# A nanobody against the copper chaperone CopZ

The target is CopZ from Bacteroidota, possibly a single domain of it: MVEVFITDIQNKTQSERILSTIQNENVELKINLDLNETNFSFPCGHTILRVEGDKINSDKILVSVRKQGFKCEILEDKICKPTEKL

The starting nanobody: QVQLQESGGGLVQPGGSLRLSCAASGSVSRYNAMGWYRQVPGKERELVATILGRHLPDFADSARGRFTISRGNAKNTVYLQMNNLKPEDTAVYYCWSKDYAYGRPGTWGQGTQVTVSS

Folding the sequences together gives this model.
């Protein structure tokens, strides 16, 4: 089972801390993160969080990322319009 | 493992337009990201634009406002419309694809040359 999330995590230091926290809370899951390479604001600019395992509690992951101060949404048919750089 | 087939590069004058196309072999999931990176000789490959699923495009600053990325009716094809081209857009453009439904690395195309010169 795979779930994909979009987040506003912006740098390697943040990603390492968040990944460690989520991995410690979910020892059975495979968790990967691809950092945002752009300066667009969320959700057009996004860091991808990929989670794989037998059972995935998406709400737990959402809460954990949001508790660390980041935006997090499950990837669905979300629509973004590219905007001017802020 | 997908294979990528690129087309649409070439020589164009400043201010002109080109449309790049890239087709992935086989089926792609709703978690597929496809897009374009470019490389100028002597520099590292840099992001130009990607699209995750059908509706989440992402762009580098240099592409913003001038380039549009989209998927075709079949989800396995991505287009990069490049408008108002500048000499600094001259590079080899590489198609890239990664499907986040699977735990395998992304795949690169062979590249297509774009040259913007008067």
């Amino acid at each position: 089972m795979v779930e994909v999330f979009i987040t506003d995590i912006q740098n390697k230091t943040q990603s390492e801390r968040i990944l460690s926290t989520i991995q410690n809370e979910n020892v059975e899951l495979k968790i990967n993160l691809d950092l945002n390479e752009t300066n667009f604001s969320f959700p057009c600019g996004h860091t991808i969080l990929r989670v794989e395992g037998d059972k995935i509690n998406s709400d737990k992951i959402l809460v954990s990322v949001r508790k660390q101060g980041f935006k997090c949404e499950i990837l669905e048919d979300k629509i973004c319009k590219p905007t001017e750089k802020l | 493992q997908v294979q990528l087939q690129e087309s649409g590069g070439g020589l164009v004058q400043p201010g002109g337009s080109l449309r790049l196309s890239c087709a992935a072999s086989g089926s792609v999931s709703r978690y597929n990201a496809m897009g374009w990176y470019r490389q100028v000789p002597g520099k590292e490959r840099e992001l130009v634009a990607t699209i995750l699923g059908r509706h989440l495009p992402d762009f580098a600053d240099s592409a913003r406002g001038r380039f549009t990325i989209s998927r075709g009716n079949a989800k396995n094809t991505v287009y990069l419309q490049m408008n108002n081209l500048k000499p600094e857009d001259t590079a080899v453009y590489y198609c890239w694809s990664k499907d986040y439904a699977y735990g395998r690395p992304g795949t690169w195309g062979q590249g297509t040359q774009v040259t913007v010169s008067s």

The site spans a β-sheet face of the target (V4, D34, H46, I48, R50) and neighbouring loops, around E37–F40 and L75–P82. Nanobody numbering is sequential, not by an antibody scheme. All structures and binding effects here are computed, not measured. Each variant is built on the incumbent, the best design so far, and compared with it.

## Y100→A

Q: Should I expect Y100→A to bind better or worse?

A: Worse; predicted binding drops. Y100 in CDR3 hydrogen-bonds to target D34 and packs against D34, I48 and R50. Alanine lacks both ring and hydroxyl, and no reliable pose emerges.

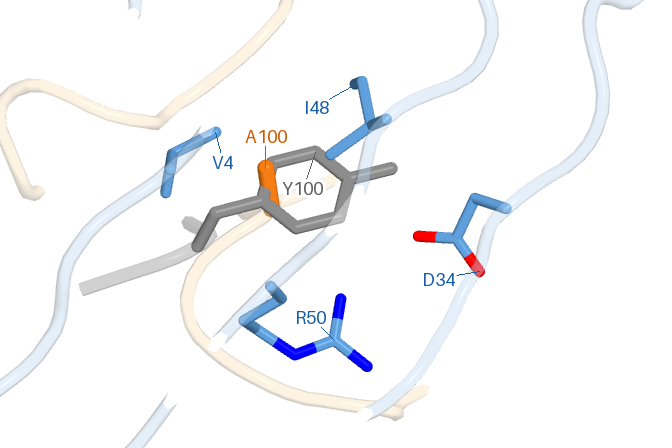
Y100→A near target D34, I48 and R50, with the old side chain gray, the new one orange and target residues blue. These views use one predicted model apiece and draw its polar contacts as dashes; the discussion ignores those that don't recur across predictions.

## D58→H

Q: How is binding affected by D58→H?

A: Hardly at all, as modelled. In CDR2, histidine trades aspartate's hydrogen bond to target T38 for packing on N36 and T38. Binder L56 gains target P43 while binder Y37 loses its bond to E37, so the changes may cancel. D58 stays.

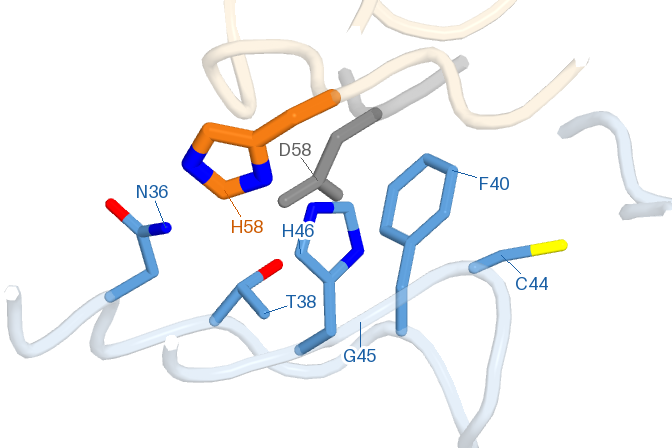
D58→H near target N36, T38 and F40.

## Y31→N/F59→M

Q: Is Y31→N/F59→M likely to strengthen binding?

A: No, it probably weakens it. Y31 in CDR1 rests on target V4 and L75, and F59 in CDR2 on F40 and P82. Both rings leave hydrophobic patches and the pose becomes uncertain, though neither swap can be blamed alone.

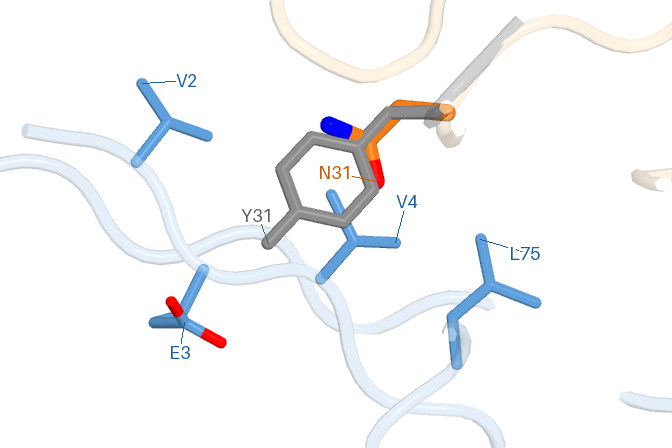
Y31→N near target V2, V4 and L75.

## Y100→R

Q: Would Y100→R help or hurt the interaction?

A: Hurt, the prediction says. Arginine could in principle pair with target D34, yet no dependable pose forms. It may cover I48 less well than tyrosine, and it brings positive charge near target R50.

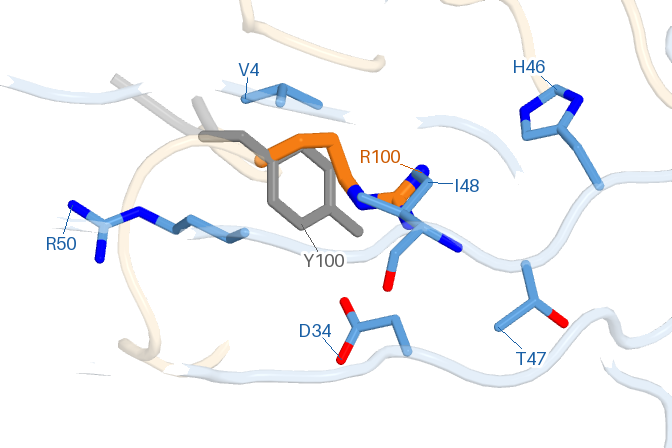
Y100→R, laid onto the earlier pose, near target D34, I48 and R50.

## L56→M/Y100→W

Q: Does L56→M/Y100→W outperform the incumbent?

A: No, it is predicted to underperform. L56 in CDR2 lies against target K78 and C80; methionine is longer and more flexible. Tryptophan keeps position 100 aromatic but lacks the hydroxyl. The complex cannot be placed with confidence, and either swap could be responsible.

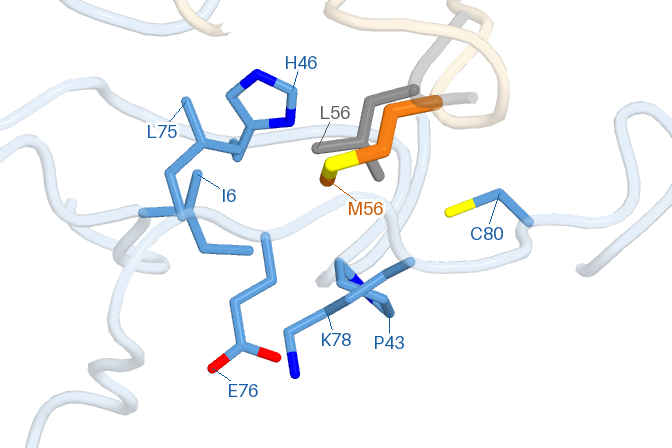
L56→M near target P43, K78 and C80.

## K98→R

Q: Is K98→R a gain or a loss for binding?

A: Seemingly a gain, by computation, and it becomes the incumbent. This CDR3 position keeps its salt bridge to target D34, which arginine's broad guanidinium group may hold better. Meanwhile binder H55 gains a backbone hydrogen bond with target C80, and binder D58 packs on C44.

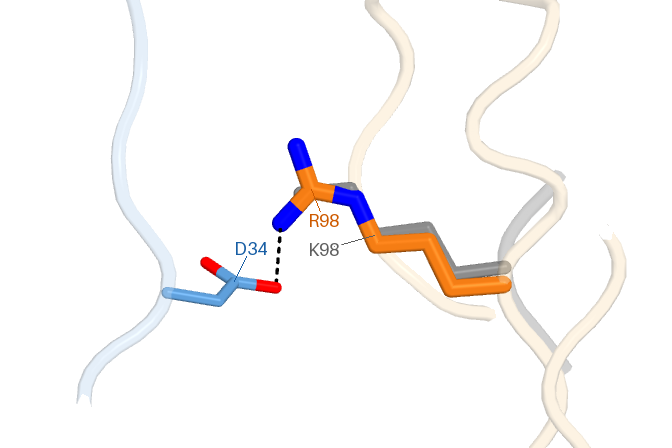
K98→R beside target D34.

## G103→W

Q: Does G103→W bind better or worse than the incumbent?

A: Far better, as predicted, and it is carried forward. Glycine in CDR3 only grazes target R50, whereas tryptophan covers N32, D34 and R50, plausibly filling vacant space on the sheet. Binder Y31 gains a hydrogen bond to the target V2 backbone, and a backbone bond to R50 passes from binder Y102 to A101.

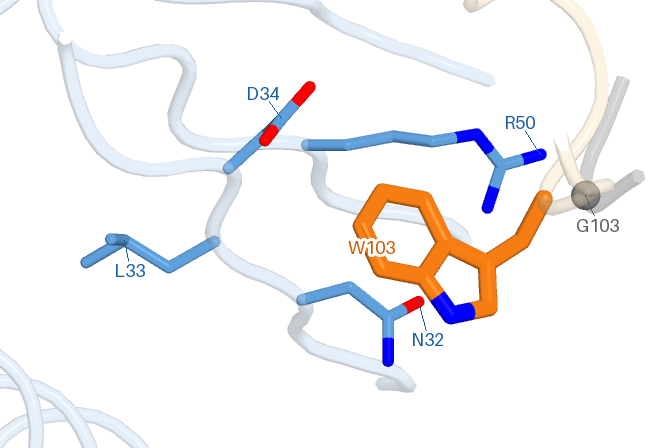
G103→W near target N32, D34 and R50.

## L56→I/Y102→H

Q: What does L56→I/Y102→H do to binding?

A: It lowers it in the model. L56 now nestles among target I6, P43, K78 and C80, which β-branched isoleucine only brushes. Position 102 in CDR3 scarcely meets R50 either way. The contacts point to position 56, although the swaps are not separated.

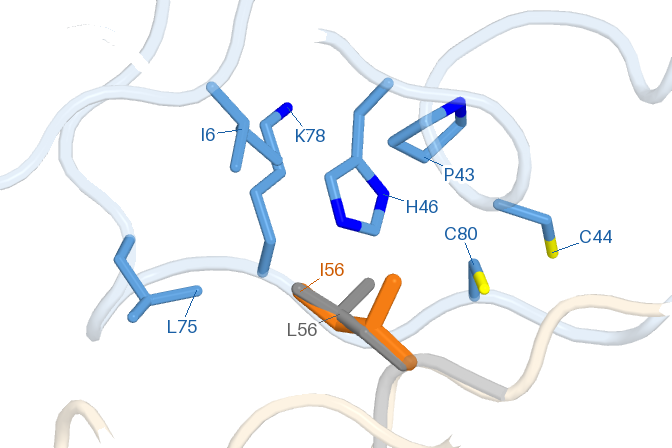
L56→I near target I6, P43, K78 and C80.

## H55→K

Q: Is H55→K likely to tighten the interaction?

A: No, it probably loosens it. H55 in CDR2 packs on target I79 and pairs backbones with C80. Lysine keeps only glancing contact, perhaps because its charge sits near target K78. Binder L56, P57 and D61 also lose contacts.

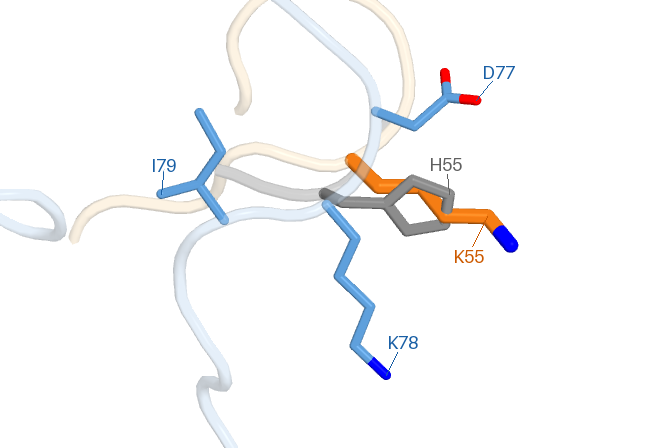
H55→K near target D77, K78 and I79.

## L52→A

Q: Would L52→A help or hurt?

A: It is expected to hurt. L52 in CDR2 packs on target H46 and L75; the shorter alanine keeps L75 but loses H46. The pose shifts, adding a backbone bond to K78 and CDR1 contacts with E3. These apparently cannot offset binder H55 losing I79 and C80.

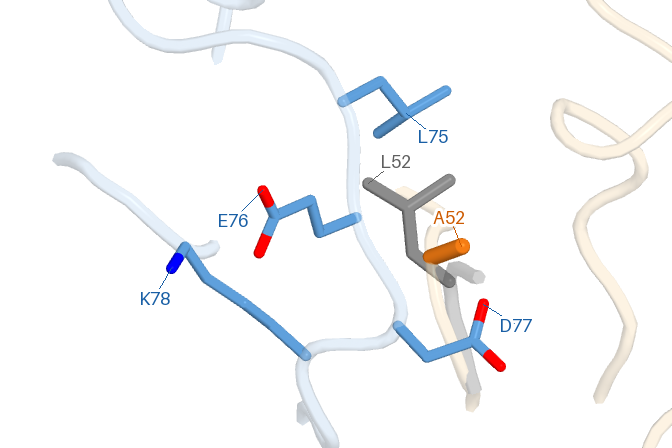
L52→A, with the old binder laid onto the new pose, near target L75 and K78.

## P57→N

Q: Does P57→N outdo the incumbent?

A: No, its computed binding falls short. Proline in CDR2 sits against target C80, while asparagine only skims C44 and C80. The ring probably supplies both nonpolar contact and loop rigidity.

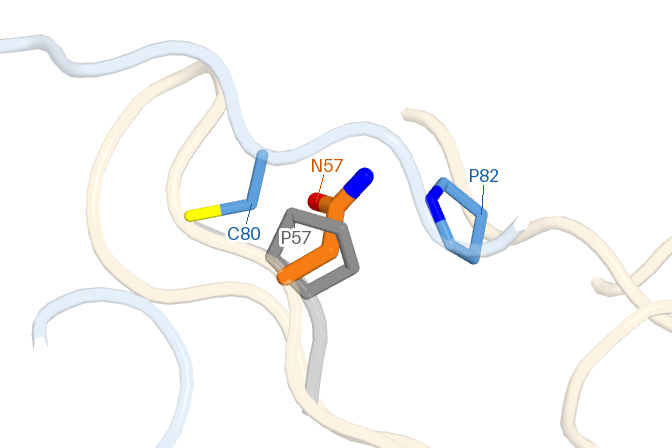
P57→N near target C80 and P82.

## L52→S/H55→Y

Q: In your view, is L52→S/H55→Y a gain or a loss?

A: A large predicted loss. Small, polar serine hardly reaches target H46 and L75. Tyrosine packs on C44 and C80 but gives up I79 and the backbone bond to C80. The pose moves, and binder L56 loses P43 and K78. Each swap's share is unknown.

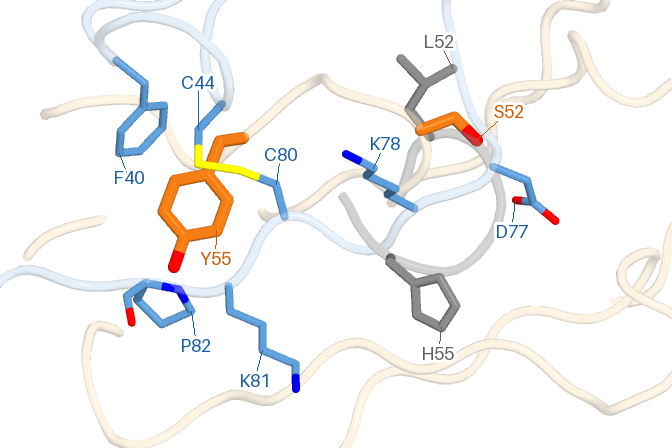
L52→S/H55→Y, with the old binder laid onto the new pose, near target C44, K78 and C80.

## R30→G

Q: If I order R30→G, should I expect better or worse binding?

A: Neither; the prediction is about the same. This CDR1 position has only fleeting contact with target L75 as either residue, so there seems little to lose. R30 stays.

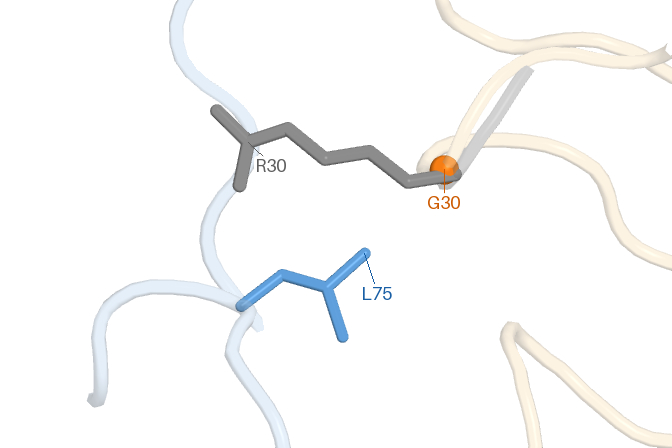
R30→G near target L75.

## W103→Y

Q: How does W103→Y affect binding?

A: Very negatively, as computed. Tyrosine packs on target K30 and N32, leaving D34 and R50, and binder H55 loses its backbone bond to C80. A single ring seems unable to span what tryptophan covers.

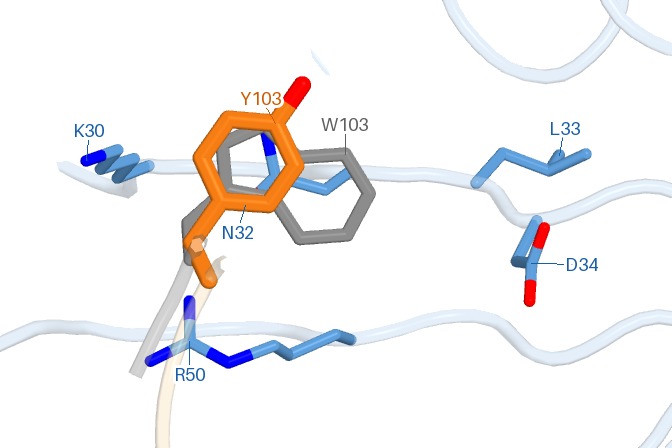
W103→Y near target K30, N32, D34 and R50.

## L56→V

Q: Is L56→V likely to improve binding?

A: No, it probably reduces it. Valine packs on target I79 and C80 but loses I6, P43 and K78, and binder L52, H55 and D58 shed contacts too. Like isoleucine, it branches close to the backbone, which may fit this recess poorly.

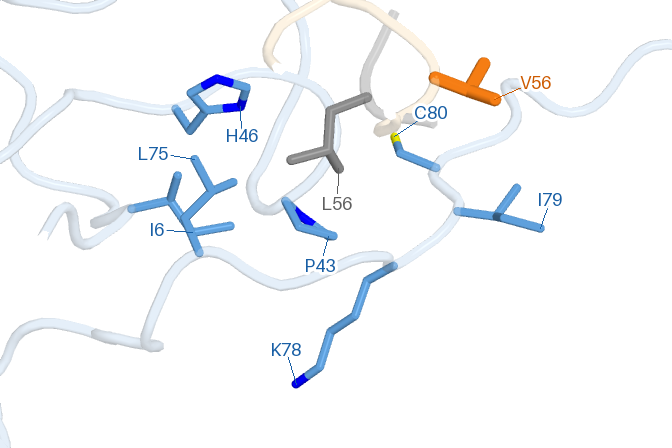
L56→V near target I6, P43, I79 and C80.

## A33→K/H55→N

Q: Does A33→K/H55→N help or hurt the interaction?

A: It helps in the model, and both swaps enter the incumbent. A33 in CDR1 has no lasting target contact, whereas lysine reaches target H46, hydrogen-bonding and packing there. Compact, neutral asparagine preserves histidine's contacts with I79 and C80. The new H46 contact is a plausible cause, but neither swap is tested alone.

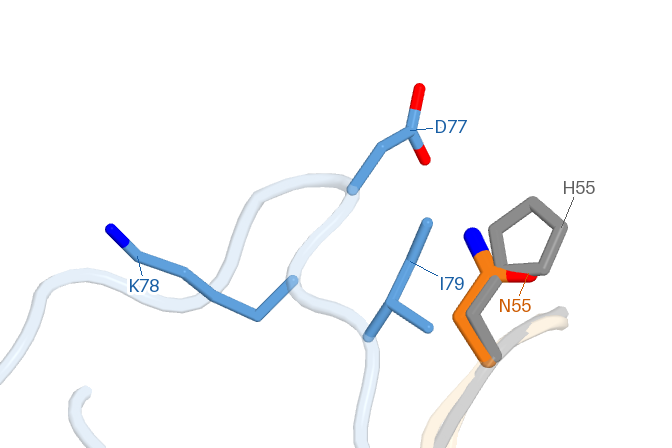
H55→N near target D77, K78 and I79.

## A101→L

Q: Does A101→L outperform the incumbent?

A: No, they are predicted to perform alike. Leucine in CDR3 keeps the backbone bond to target R50 and adds packing on V2. The contacts do not explain why this brings no gain. A101 stays.

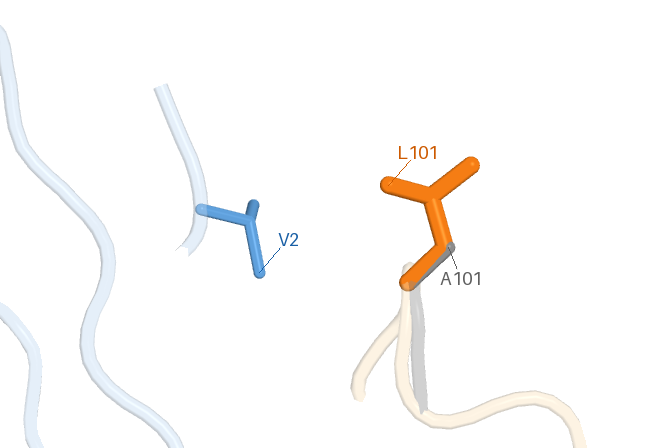
A101→L beside target V2.

## W103→L

Q: Would you call W103→L a gain or a loss?

A: Seemingly a loss, by prediction. Leucine packs on target K30 and leaves N32, D34 and R50. As with tyrosine, the smaller side chain appears unable to replace the broad indole.

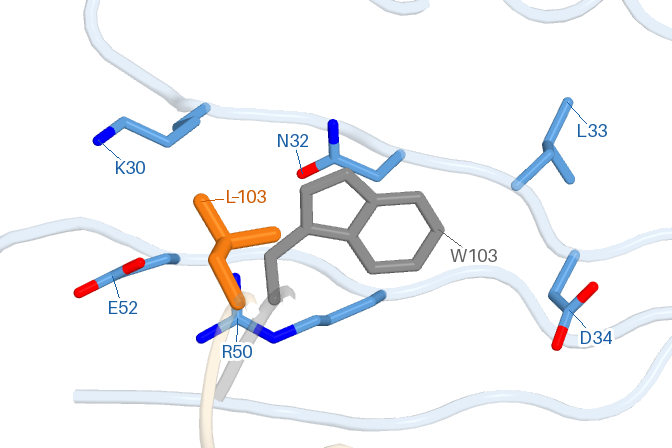
W103→L near target K30, N32, D34 and R50.

## What CopZ wants from a binder

The best design carries A33→K/H55→N/K98→R/G103→W and is predicted to bind far better than the start, with a confidently modelled interface.

Its sequence: QVQLQESGGGLVQPGGSLRLSCAASGSVSRYNKMGWYRQVPGKERELVATILGRNLPDFADSARGRFTISRGNAKNTVYLQMNNLKPEDTAVYYCWSRDYAYWRPGTWGQGTQVTVSS

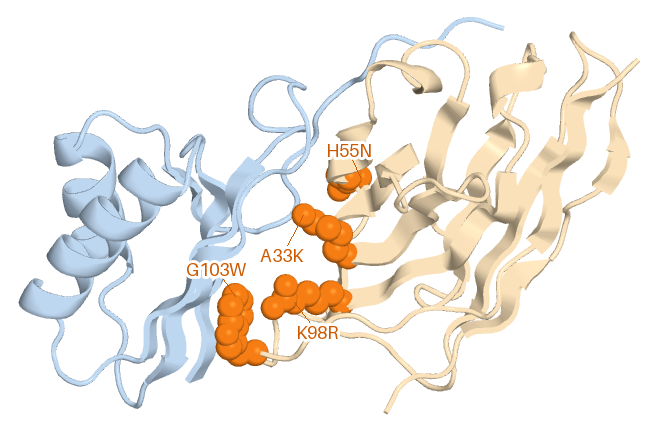
The final complex, with the target pale blue, the binder pale orange and side chains changed from the start as orange spheres.

On the sheet, the predictions favor CDR3 gathered around target D34: arginine at 98 for the salt bridge, tyrosine at 100 to bond with D34 and cover I48, and tryptophan at 103 across N32, D34 and R50.

Toward the target's C-terminal loop, they favor leucines at 52 and 56, proline at 57, and a residue at 55, such as asparagine or histidine, that preserves backbone pairing with C80. Lysine at 33, supported only together with N55, reaches target H46. The binder's aromatic Y31 and F59 look worth keeping, while its framework Y37, D61 and R64 hydrogen-bond to target E37 and N39.

The predictions disfavor replacing Y100 or W103, shrinking L52, β-branching at 56, lysine at 55 and asparagine at 57. Positions 30, 58 and 101 tolerate the swaps tried, without predicted benefit.